# Nanobody mutations against Chromatiales rhodanese

The target was rhodanese from a Chromatiales bacterium.

Target sequence: MKLKLGSKELVARAEREIETLTPGEVNERIGKEDVLLIDVRDYRELKKEGKIAGSINVPRGLLEFWIDPDSPYYKDFFDQAEEIIFHCALGLRSALAAQTVRKMGFENVSHMGGGFSQWVEDIGQVESVEK

Starting nanobody, numbered sequentially along the chain: DVQLVESGGGSVQAGGSLRLSCAASGRTSDFKVLAWFRQAPGKEREFVVAIWLKIDMTSYADSVKGRFTISVDNAKDTVYLQMNSLKPEDTAVYYCAASREYGLLESSFQYWGLGTQVTVSS

All structures were modelled, and each binding outcome is a prediction from the modelled interface, not a measurement.

## Round 1: W52L and I55L

In the nanobody's CDR2, W52 rested on target A12, while I55 had no steady contact. Changing both to leucine improved predicted binding, and this became the working design. L52 had no lasting partner, L55 grazed target K8 and L92, and binder S59 gained a hydrogen bond to target R16. Removing the bulky indole may have let the loop settle, though neither mutation was tested alone.

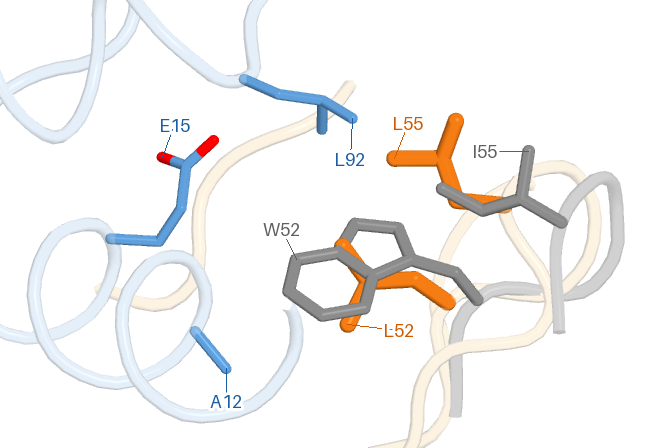
W52L and I55L near target A12, E15 and L92, with old side chains gray, new ones orange and target residues blue. Throughout, dashed lines are the polar contacts of just the one model drawn; the discussion ignores those that don't recur across predictions.

## Round 2: E101R

E101 in CDR3 lay against target T22. With arginine there, the modelled interaction got stronger, and the mutation was kept. R101 still touched T22 but added a salt bridge to target E25 and a hydrogen bond to the target's T20 backbone. Binder L104 also gained a backbone-to-backbone hydrogen bond with target E15. A long, positive side chain probably suited the acidic E25 better than another carboxylate did.

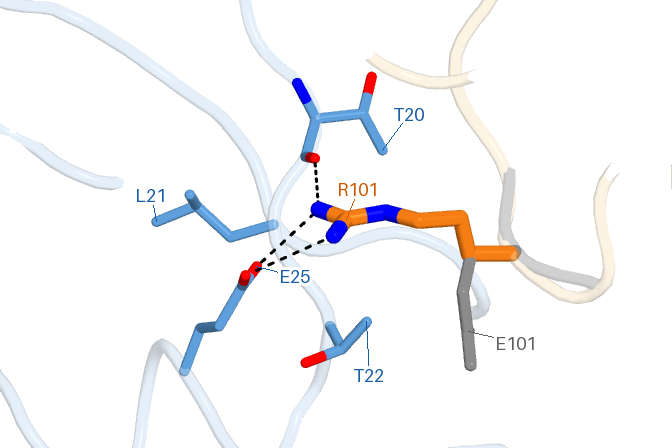
E101R beside target T20, L21, T22 and E25.

## Round 3: R101Y

Tyrosine replaced the arginine that engaged target T20, T22 and E25. Predicted binding was reduced, so R101 stayed. Y101 kept only the T22 packing, and binder L104 lost its backbone bond to target E15. A neutral ring apparently could not make up for the missing polar contacts.

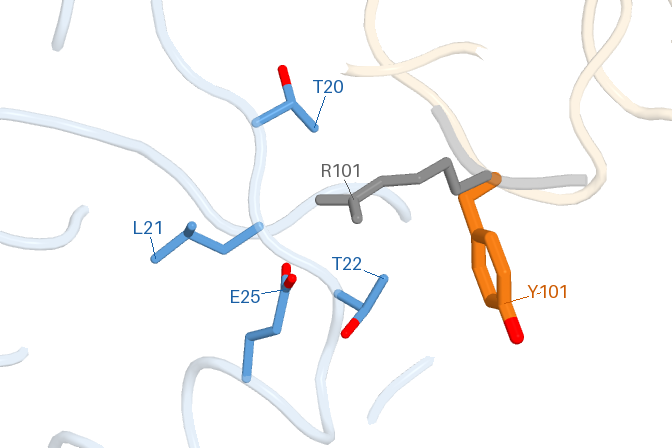
R101Y with target T20, L21, T22 and E25.

## Round 4: L104N

L104 in CDR3 nestled against target A12, E15 and R16, bonding to the E15 backbone. Asparagine made the modelled interaction much weaker and was dropped. The variant could not be placed reliably, so its contacts were unknown. A polar amide was probably a poor match for the alanine methyl and the aliphatic stems of the two charged residues.

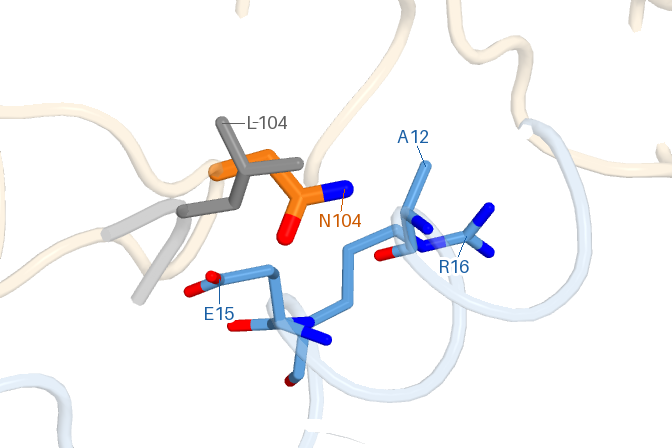
L104N laid onto the earlier design's pose, beside target A12, E15 and R16.

## Round 5: L55I and R101N

L55 only brushed target K8 and L92, whereas R101 held target T20, T22 and E25. The pair reduced predicted binding and was not kept. I55 made the same light contacts, N101 retained only T22, and binder D56 lost a backbone hydrogen bond to target K8. The short, neutral asparagine seemed the likelier cause, but was not isolated.

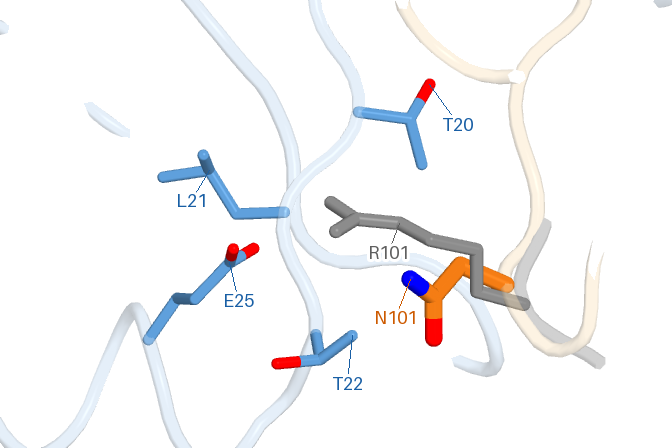
R101N near target T20, L21, T22 and E25.

## Round 6: D56Y and Y102V

D56 in CDR2 made a backbone hydrogen bond to target K8, and Y102 in CDR3 covered target G113 and G114. Predicted binding fell sharply, and both mutations were discarded. Y56 had no steady contact, and V102 touched target T20 instead of the glycines. Binder L55 picked up a backbone bond to K8 and packing against target L92. Glycines expose backbone on which a ring can lie, so losing Y102 may have mattered, as may losing the aspartate.

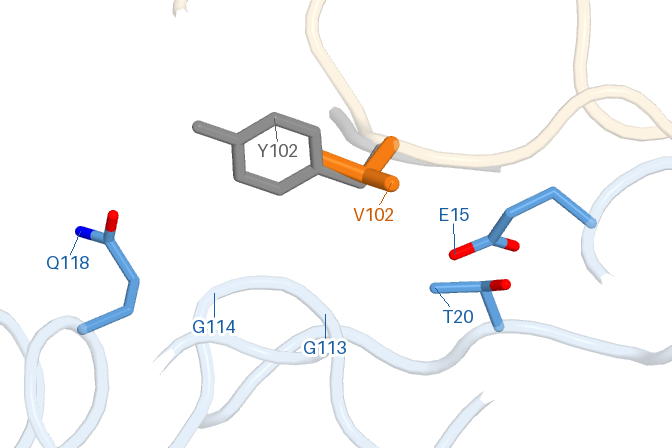
Y102V among target E15, T20, G113, G114 and Q118.

## Round 7: R101K

Lysine preserved the charge of R101, which contacted target T20, T22 and E25. The modelled interaction got weaker, and the working design kept arginine. K101 retained the T22 packing and E25 salt bridge but lacked the bond to the T20 backbone. This suggested that arginine's branched hydrogen-bonding group contributed beyond its charge.

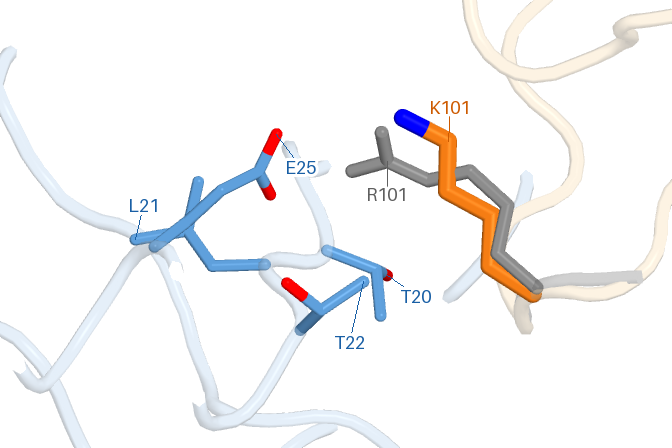
R101K alongside target T20, L21, T22 and E25.

## Round 8: M57W

M57 in CDR2 sat against target K8, V11 and A12. Tryptophan greatly improved predicted binding and joined the working design. W57 packed against target K8 and E9 and hydrogen-bonded to E9. Binder L52 now reached A12, while binder L55 leaned on target L92 and took over the backbone bond to K8 from D56. The indole probably helped by combining a broad face with a hydrogen-bond donor, and by reseating its neighbours.

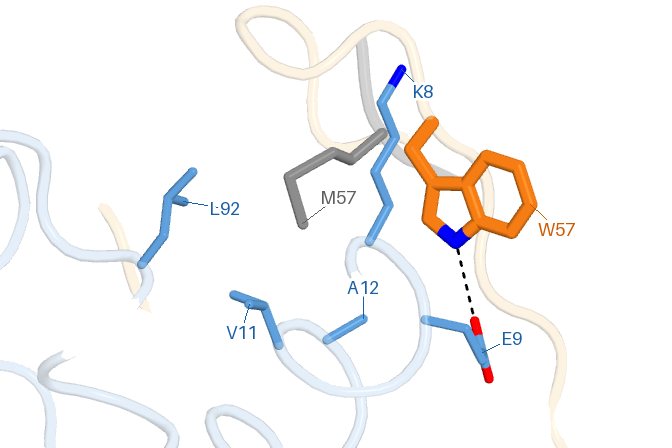
M57W with target K8, E9, V11, A12 and L92.

## Round 9: S59Y and R101W

S59 in CDR2 hydrogen-bonded to target E9 and R16, and R101 spanned target T20, T22 and E25. With aromatics at both positions, the modelled interaction became far weaker, and neither was retained. No dependable pose emerged. Crowding at 59 and loss of charge at 101 were both plausible causes.

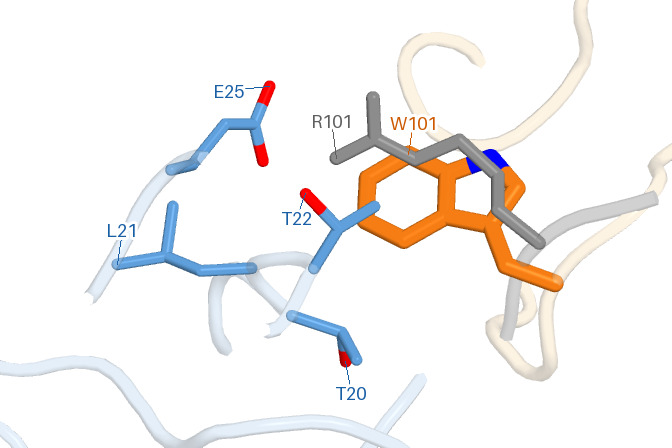
R101W laid onto the earlier design's pose, near target T20, L21, T22 and E25.

## Round 10: L52F and L104Y

Both leucines touched target A12, and L104 also met target E15 and R16. Predicted binding was greatly reduced, so the leucines remained. The variant's placement was too uncertain to assign contacts. Two larger rings may have crowded the same face of the target helix.

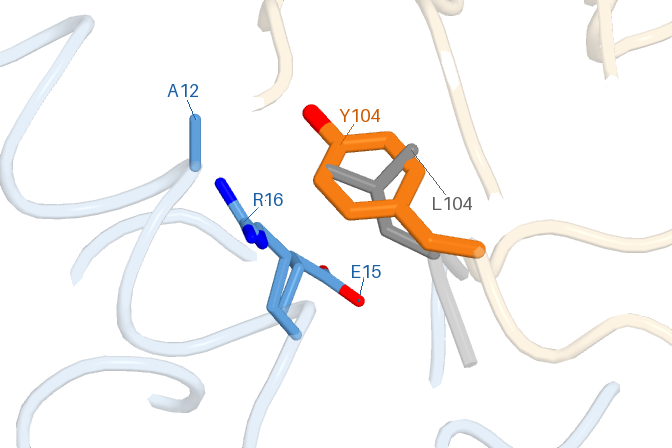
L104Y beside target A12, E15 and R16.

## Round 11: W57L and Y102F

W57 engaged target K8 and E9, while Y102 lay over target G113 and G114. Together the mutations weakened the modelled interaction severely and were set aside. L57 kept K8 but lost both the packing and the hydrogen bond with E9, whereas F102 still covered the glycines. That pointed toward the loss of tryptophan, without excluding a role for the tyrosine hydroxyl.

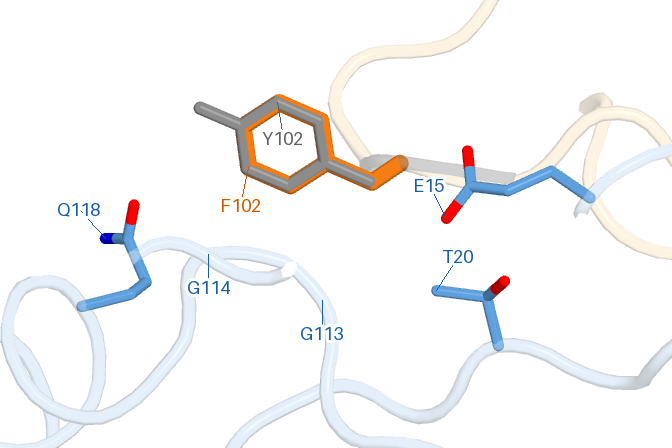
Y102F near target E15, T20, G113, G114 and Q118.

## Round 12: R101T and Y102F

In CDR3, R101 contacted target T20, T22 and E25, and Y102 contacted target G113 and G114. This variant showed reduced predicted binding and was not adopted. T101 touched only T22, and F102 preserved the glycine contacts. Losing arginine's polar bonds would fit the earlier rounds, although the effect of Y102F alone remained unknown.

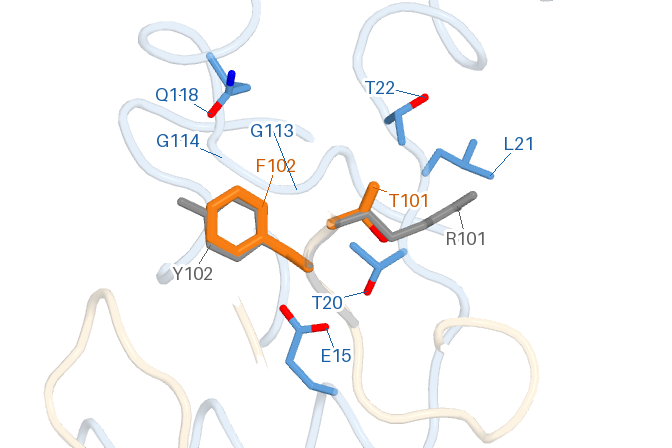
R101T and Y102F with target T20, T22, E25, G113, G114 and nearby residues.

## Round 13: R100S

R100 in CDR3 had no steady partner on the target. Serine left predicted binding essentially unchanged, and the working design kept R100. S100 made no lasting contact either, suggesting that this side chain contributed little to the interface.

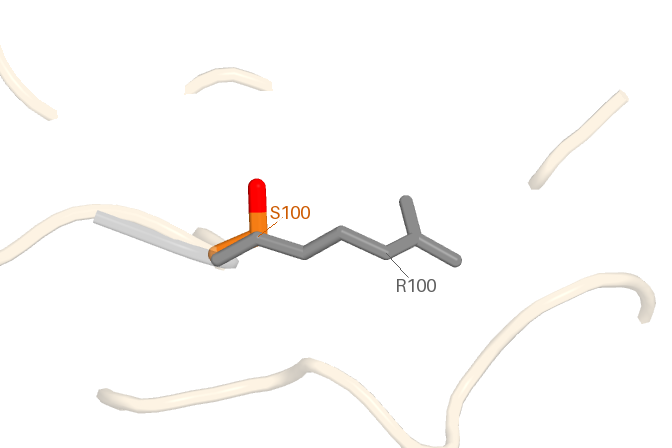
R100S, with no target residue close enough to be drawn.

## Round 14: S59G and L104W

S59 bonded to target E9 and R16, and L104 fitted against target A12, E15 and R16. A much weaker modelled interaction ruled out the pair. No trustworthy pose was available to explain it. Glycine removed a hydrogen-bonding hydroxyl and tryptophan added considerable bulk, and either could have been responsible.

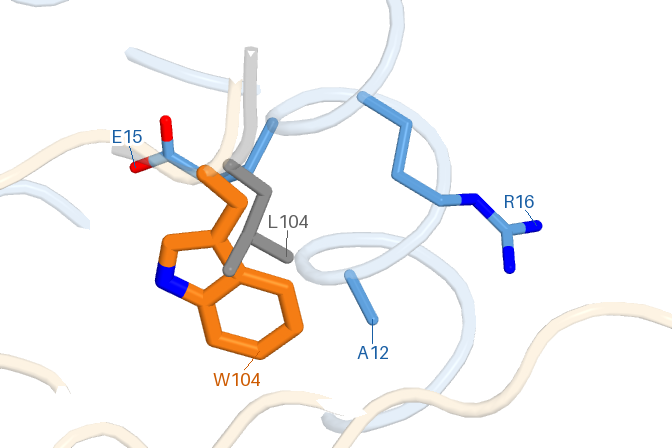
L104W near target A12, E15 and R16.

## Round 15: L52A

In the working design, L52 rested on target A12. Trimming it to alanine greatly reduced predicted binding, so leucine stayed. Binder A52 made no steady contact. Binder W57 now touched A12 but lost its hydrogen bond to target E9, and binder L55 lost its bond to target K8 and its packing on target L92. Leucine therefore seemed to support the arrangement of CDR2, beyond making its own contact.

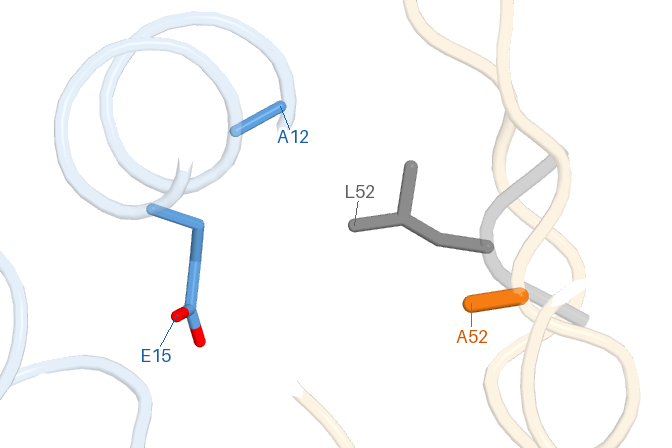
L52A beside target A12 and E15.

## Round 16: R101N and L104D

R101 reached target T20, T22 and E25, while L104 lay on target A12, E15 and R16. The modelled interaction got far weaker, and both mutations were dropped. The variant had no reliable placement. Aspartate may have been repelled by E15 or costly to bury, and asparagine lacked the charge for a salt bridge to E25.

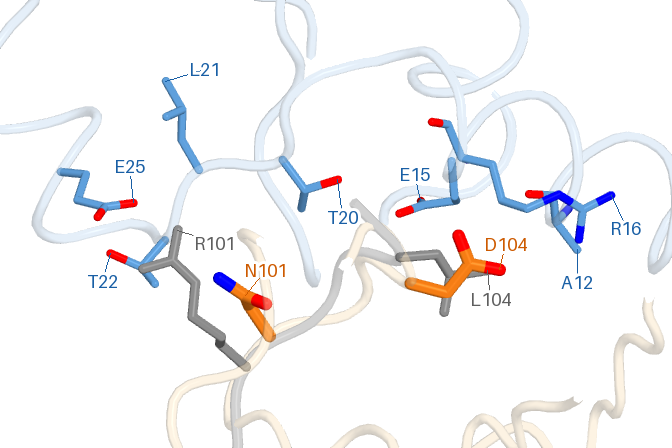
R101N and L104D with target A12, E15, R16, T20, L21, T22 and E25.

## Round 17: G103K

G103 in CDR3 made only glancing contact with target E15 and T20. Lysine reduced predicted binding steeply and was not carried forward. With the pose uncertain, contacts could not explain the loss. There may have been no room for a side chain, or the loop may have needed glycine's backbone freedom.

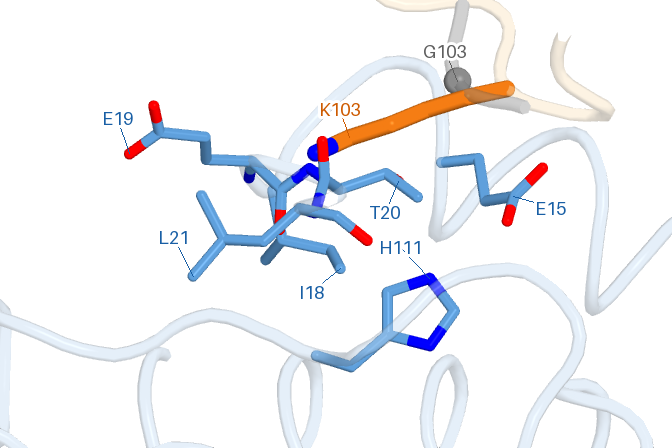
G103K laid onto the earlier design's pose, among target E15, I18, E19, T20, L21 and H111.

## The design with W52L, I55L, M57W and E101R

The best design overall came from round 8 and carried these four mutations. Its predicted binding was greatly improved over the start, and its interface was modelled with confidence.

Final sequence: DVQLVESGGGSVQAGGSLRLSCAASGRTSDFKVLAWFRQAPGKEREFVVAILLKLDWTSYADSVKGRFTISVDNAKDTVYLQMNSLKPEDTAVYYCAASRRYGLLESSFQYWGLGTQVTVSS

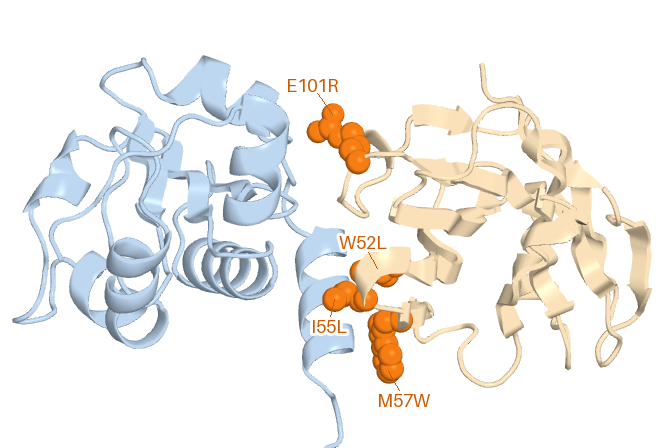
The whole final complex, with the target pale blue, the binder pale orange and the side chains that differ from the start as orange spheres.

## What the predictions favored for this target

In CDR2, the predictions favored tryptophan at 57 against target K8 and E9, supported by a medium-sized hydrophobic residue, leucine, at 52. Binder L55 met target K8 and L92, and the small, polar S59 bridged target E9 and R16, though neither position was varied alone.

In CDR3, they favored arginine at 101 to reach both target E25 and the T20 backbone, glycine at 103, and leucine at 104 against target A12, E15 and R16. An aromatic ring at 102 probably suited target G113 and G114. Three untested binder residues completed the interface: L105 along target R16 to E19, framework F47 on target R16, and framework D62 in a salt bridge with target R13.

The predictions argued against shrinking 52 to alanine, putting lysine at 103, making 104 polar, or replacing R101, even with lysine. Aromatics at 104 also fared poorly, but were only tried alongside other mutations.